Engineer: The target is 6-carboxy-5,6,7,8-tetrahydropterin synthase from the PVC group: MKISKEFDWEMAHRLLDHESGCRNMHGHSYRMELEIEGEPDESGMIVDFDQVSKILRPLIAELDHSFLCDERDAVLIAFLREQDMKHKVVPFRTTVENLCTYFAGHLQTALAPISNVQGFSMRIYETARNSAVVDVKLREE

The starting minibinder is: RTLNEVFELYYEVKGKEPTPQDKYQFYDVALQMRMKDPELWEKLVDESTTGEEIYKIMDDFYNENF

Analyst: All structures and binding changes here are computed predictions, unconfirmed by measurement.

Engineer: What does R34K, in the binder's second helix, do?

Analyst: Arg34 has no assignable partners, because the starting design has no reliable placement on the target. The substitution is predicted to be neutral. Lysine keeps the positive charge and leaves the placement unresolved, so the starting design remains our template.

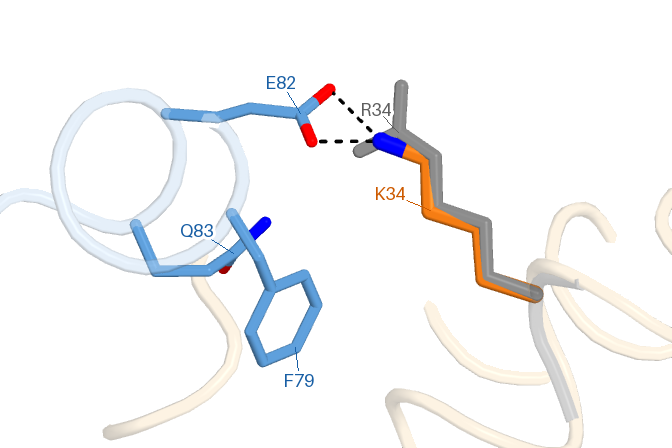
R34K near target Phe79, Glu82 and Gln83, with the old side chain gray, the new one orange and target residues blue. Only one of the repeated predictions is pictured each time, with dashes for its possible hydrogen bonds; the text counts only contacts that most of the models share.

Engineer: And removing that charge with R34Q?

Analyst: This variant is predicted to bind more weakly. It also lacks a dependable docking position, so contacts cannot explain the decline.

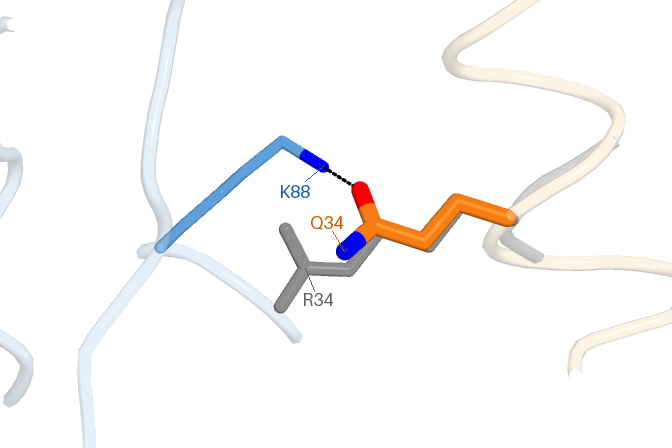
R34Q near target Lys88, with the old binder overlaid on the new pose.

Engineer: What about L31R, a turn earlier on that helix?

Analyst: Leu31 has no established partners either, and arginine there is computed to be unfavorable. The binder still has no clear site, leaving the cause open.

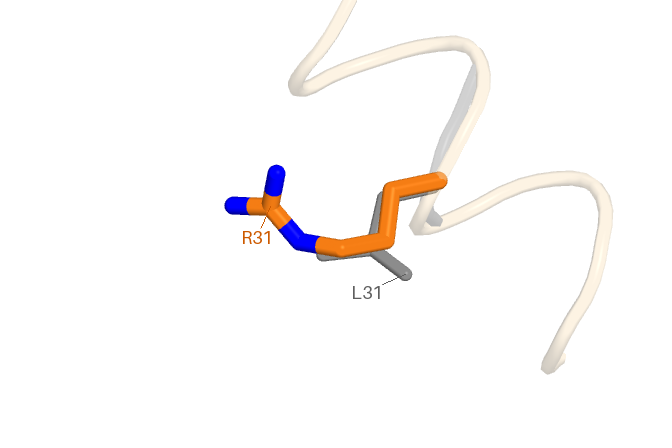
L31R, with the old binder overlaid on the new pose and no target residue close enough to draw.

Engineer: How does L31N/Q32F fare?

Analyst: Neither original residue has defined contacts, and the pair is predicted to be neutral. Asn31 lies against target Lys88 and Val89, hydrogen bonding to the latter's backbone, while Phe32 finds no lasting partner. These contacts bring no evident advantage, and the template stays.

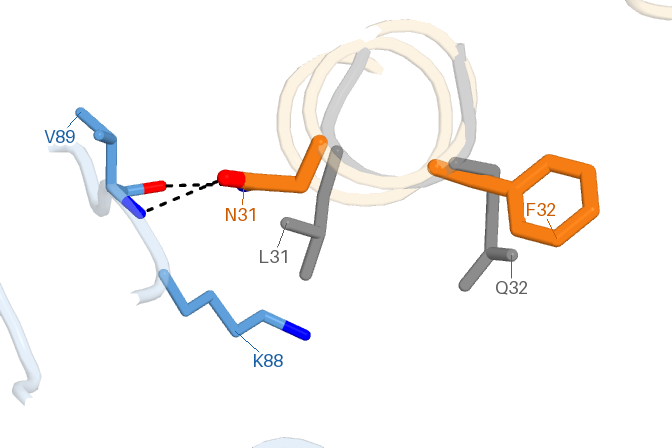
L31N/Q32F near target Lys88 and Val89, with the old binder overlaid on the new pose.

Engineer: And Y27K/L31E, putting two charges on the second helix?

Analyst: Tyr27 and Leu31 have no known partners in this template. Replacing them is predicted to be deleterious. The variant's placement is too uncertain to supply a reason.

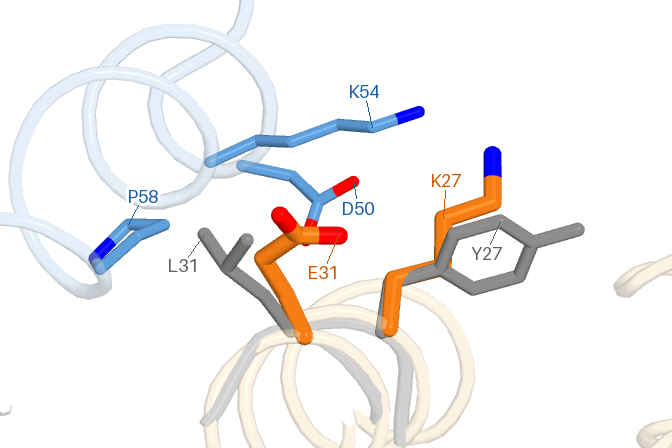
Y27K/L31E near target Asp50, Lys54 and Pro58, with the old binder overlaid on the new pose.

Engineer: What happens with R34W?

Analyst: Exchanging the unplaced Arg34 for tryptophan is predicted to be highly beneficial. The binder now has a defined site, with Trp34 resting on Ala78, Phe79 and Glu82 of a target helix and hydrogen bonding to Glu82. Its broad ring probably provides an anchor that arginine, lysine and glutamine cannot. This becomes the template.

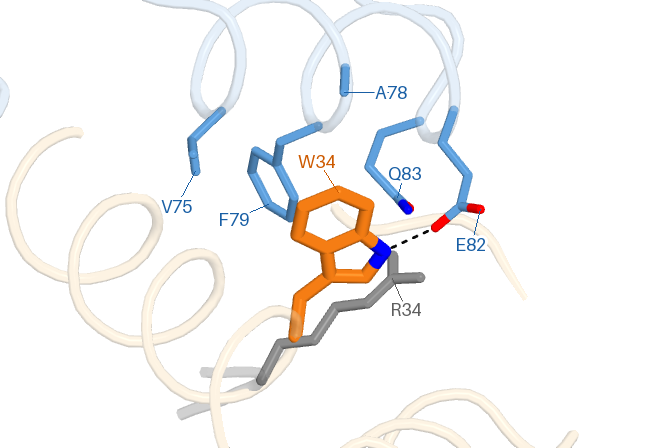
R34W with target Val75, Ala78, Phe79, Glu82 and Gln83.

Engineer: What about Y24N/D28N, earlier in the same helix?

Analyst: Tyr24 touches target Ala12, His26, Gly27 and Phe67, and Asp28 meets the target loop at Asn24 and Met25. The variant is expected to be a weaker binder. Binder Asn24 retains only His26, and binder Gln21 loses its hydrogen bond to the Gly27 backbone. Asn28 keeps both partners and adds a bond to the Met25 backbone. Losing the aromatic ring seems the likelier cause, though the pair does not isolate it.

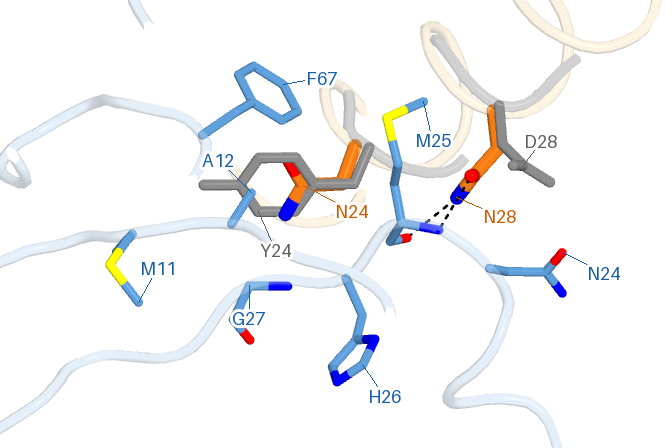
Y24N/D28N with target Ala12, Asn24, Met25, His26, Gly27 and Phe67.

Engineer: And D28L by itself?

Analyst: Asp28 sits against target Asn24 and Met25, and leucine there is computed to be strongly unfavorable. The binder loses its defined placement altogether, suggesting that this loop needs a small polar partner.

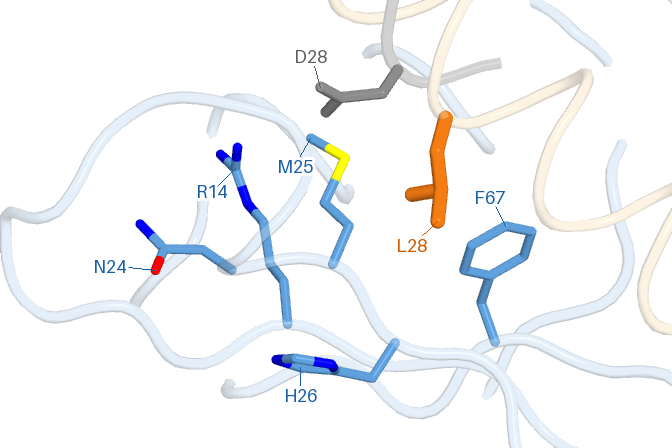
D28L with target Arg14, Asn24, Met25, His26 and Phe67.

Engineer: How does Y24F/M35V compare?

Analyst: Tyr24 contacts target Ala12, His26, Gly27 and Phe67, while Met35 leans on target Val75. The variant is predicted to bind much more tightly and becomes the template.

Phe24 lies across target Glu10, Met11, Ala12, His65 and Phe67, mostly strand residues, whereas Val35 only grazes target Gly21 and Val75. Binder Leu3 gains target Gln83, binder Pro20 gains His65, and binder Gln21 moves its hydrogen bond from Gly27 to Glu10, although binder Leu31 leaves target Met25. Dropping the hydroxyl may let the ring seat better, but neither substitution can be credited alone.

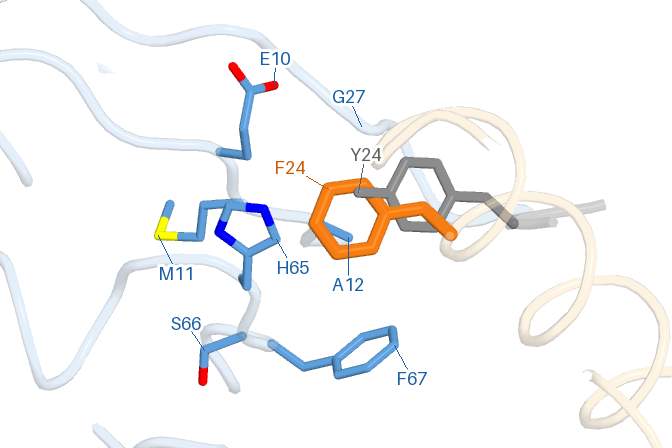
Y24F with target Glu10, Met11, Ala12, His65 and Phe67.

Engineer: What does L3Y/Q32F do?

Analyst: Leu3, in the first helix, touches target Phe79 and Gln83. Gln32 meets target Cys22 and hydrogen bonds to the backbone of target Arg23. The pair is predicted to be very harmful. Tyr3 additionally reaches target Met85, but Phe32 has no stable partner. The binder shifts, gaining some contacts while losing those of its Pro20 and the bond from its Gln21 to target Glu10. Extra bulk at position 3, the missing glutamine bond, or both could be responsible.

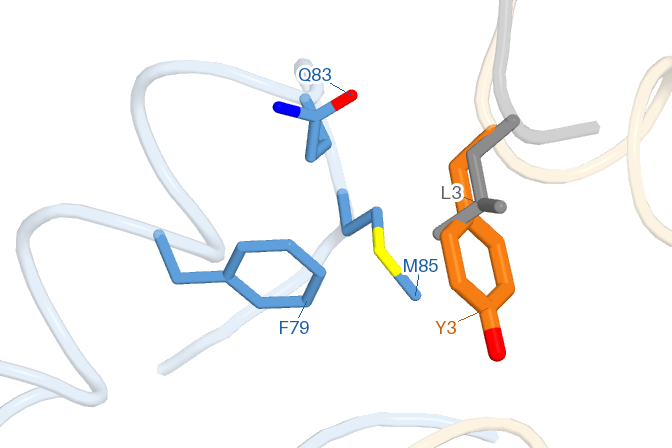
L3Y with target Phe79, Gln83 and Met85.

Engineer: And the pairing L3Y/P20F?

Analyst: Leu3 rests on target Phe79 and Gln83, and Pro20, early in the second helix, on target Glu10 and His65. This variant is expected to be a far weaker binder. Tyr3 trades Gln83 for target Met85, Phe20 keeps only Glu10, and binder Gln21 again loses its Glu10 bond. Larger rings may displace the helix from the target strand, though their separate effects are unknown.

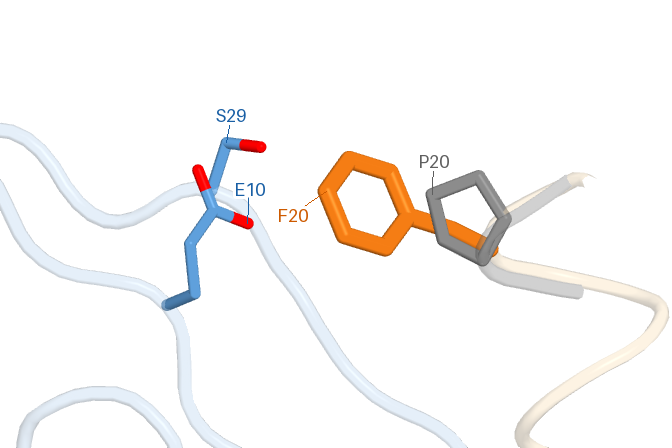
P20F near target Glu10 and Ser29, with the old binder overlaid on the new pose.

Engineer: What about smaller side chains, with L3A/F24I?

Analyst: Leu3 has those same partners, and Phe24 covers target Glu10 through Ala12, His65 and Phe67. The combination is predicted to be severely deleterious. Ala3 loses Phe79 but holds Gln83, adding a hydrogen bond through its own backbone. Ile24 touches target Ala12, Met25 and His26, while binder Pro20 loses its contacts and the Gln21 bond to Glu10 disappears. A branched side chain probably replaces the flat ring poorly, although alanine may contribute too.

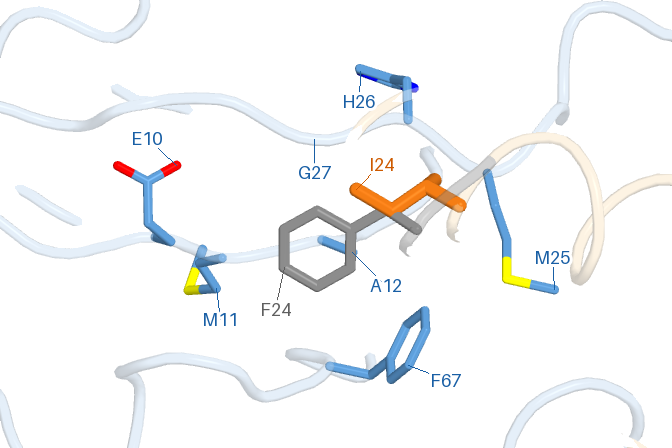
F24I with target Glu10, Met11, Ala12, Met25, His26 and Phe67.

Engineer: How does W34M turn out?

Analyst: Trp34 covers target Ala78, Phe79 and Glu82, with a hydrogen bond to the last. With methionine, the design is predicted to bind far more weakly. It no longer docks reliably, so hydrophobicity alone seems insufficient. The ring's shape, its hydrogen bond donor, or both probably matter.

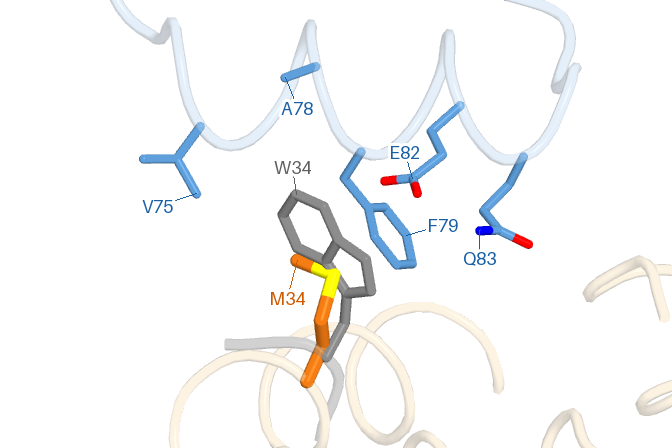
W34M with target Val75, Ala78, Phe79, Glu82 and Gln83.

Engineer: And L31F?

Analyst: Leu31 touches only target Phe79 in this template. The substitution is computed to be favorable. Phe31 keeps that contact and reaches target Arg14, Met25, Val75 and Leu76, apparently filling a largely nonpolar space between the target's helix and loops. It is carried forward in the template.

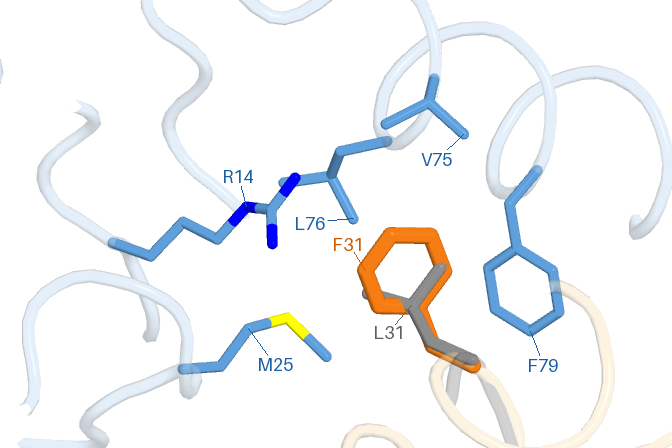
L31F with target Arg14, Met25, Val75, Leu76 and Phe79.

Engineer: What does D28N do alone?

Analyst: Asp28 now contacts target Asn24 and Met25 and hydrogen bonds to the Met25 backbone. Asparagine is predicted to be harmless, with no gain, so the template stays. It preserves those interactions, and both it and binder Gln32 add hydrogen bonds to target Asn24. Size and polarity seem to matter more than charge here, which also points to Y24N as the liability in Y24N/D28N.

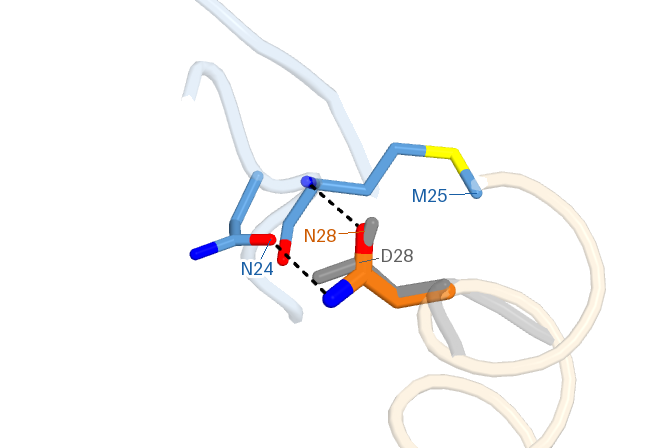
D28N with target Asn24 and Met25.

Engineer: What about A30M/F66L?

Analyst: Ala30, in the second helix, just brushes target Phe79, and the binder's terminal Phe66 rests on target Asn24. The pair is predicted to be harmful. Met30 makes no firmer contact, Leu66 only skims Asn24, and binder Gln32 loses its bond to the target's Arg23 backbone. A looser hold on that loop is a plausible cause, but the substitutions cannot be separated.

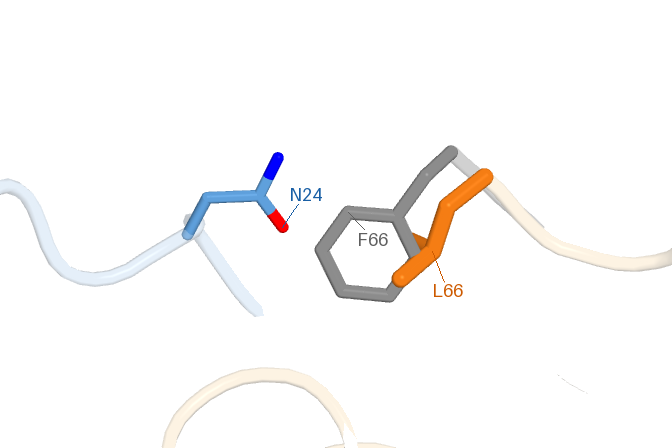
F66L with target Asn24.

Engineer: And T2K, in the binder's opening loop?

Analyst: Thr2 has no persistent target contact, and the substitution is predicted to be neutral. Lys2 hydrogen bonds to the backbone of target Glu82, and the backbone of binder Leu3 to target Gln83, but binder Phe66 leaves target Asn24. The gains and loss may cancel, and the template is unchanged.

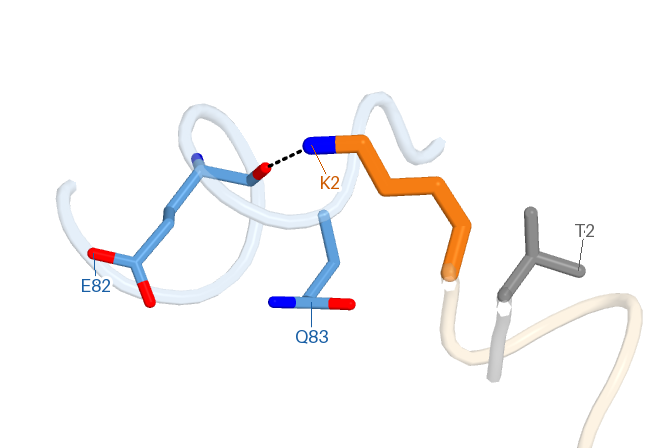
T2K with target Glu82 and Gln83.

Engineer: Which design is best overall?

Analyst: The template carrying Y24F/L31F/R34W/M35V has a confidently modelled interface and is predicted to bind far more tightly than the start: RTLNEVFELYYEVKGKEPTPQDKFQFYDVAFQMWVKDPELWEKLVDESTTGEEIYKIMDDFYNENF

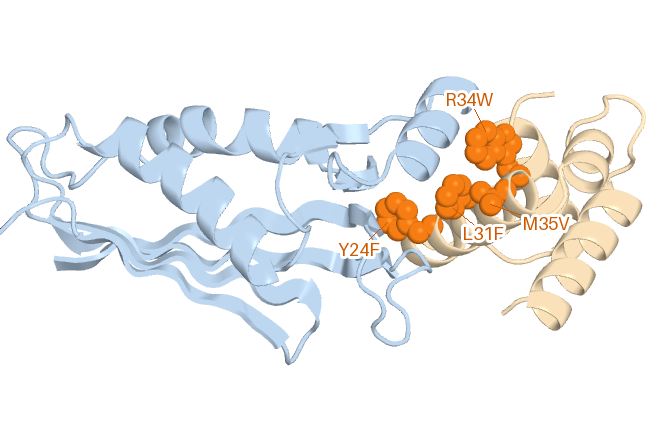
The final complex, with the target pale blue, the binder pale orange and the Y24F/L31F/R34W/M35V side chains as orange spheres.

Engineer: So what does this target want from a binder?

Analyst: The predictions favor a row of aromatic side chains along the binder's second helix. Trp34 anchors it on target Ala78, Phe79 and Glu82, and Phe31 bridges that target helix and the loop at Met25. Single substitutions support both. Phe24 covers the target strands around Ala12 and Phe67, though its evidence comes from paired substitutions.

Polar binder residues accompany these rings: Gln21 bonds to target Glu10, aspartate or asparagine at 28 to the Met25 backbone, and Gln32 to the Arg23 backbone. Binder Leu3, Pro20, Tyr27, Trp41 and Phe66 complete the interface.

The predictions argue against replacing Trp34 with a flexible chain or putting leucine at 28. Less directly, they disfavor losing the ring at 24 or 66, resizing Leu3, and placing phenylalanine at 20 or 32. Extra hydrogen bonds from positions 2 and 28 bring no predicted gain.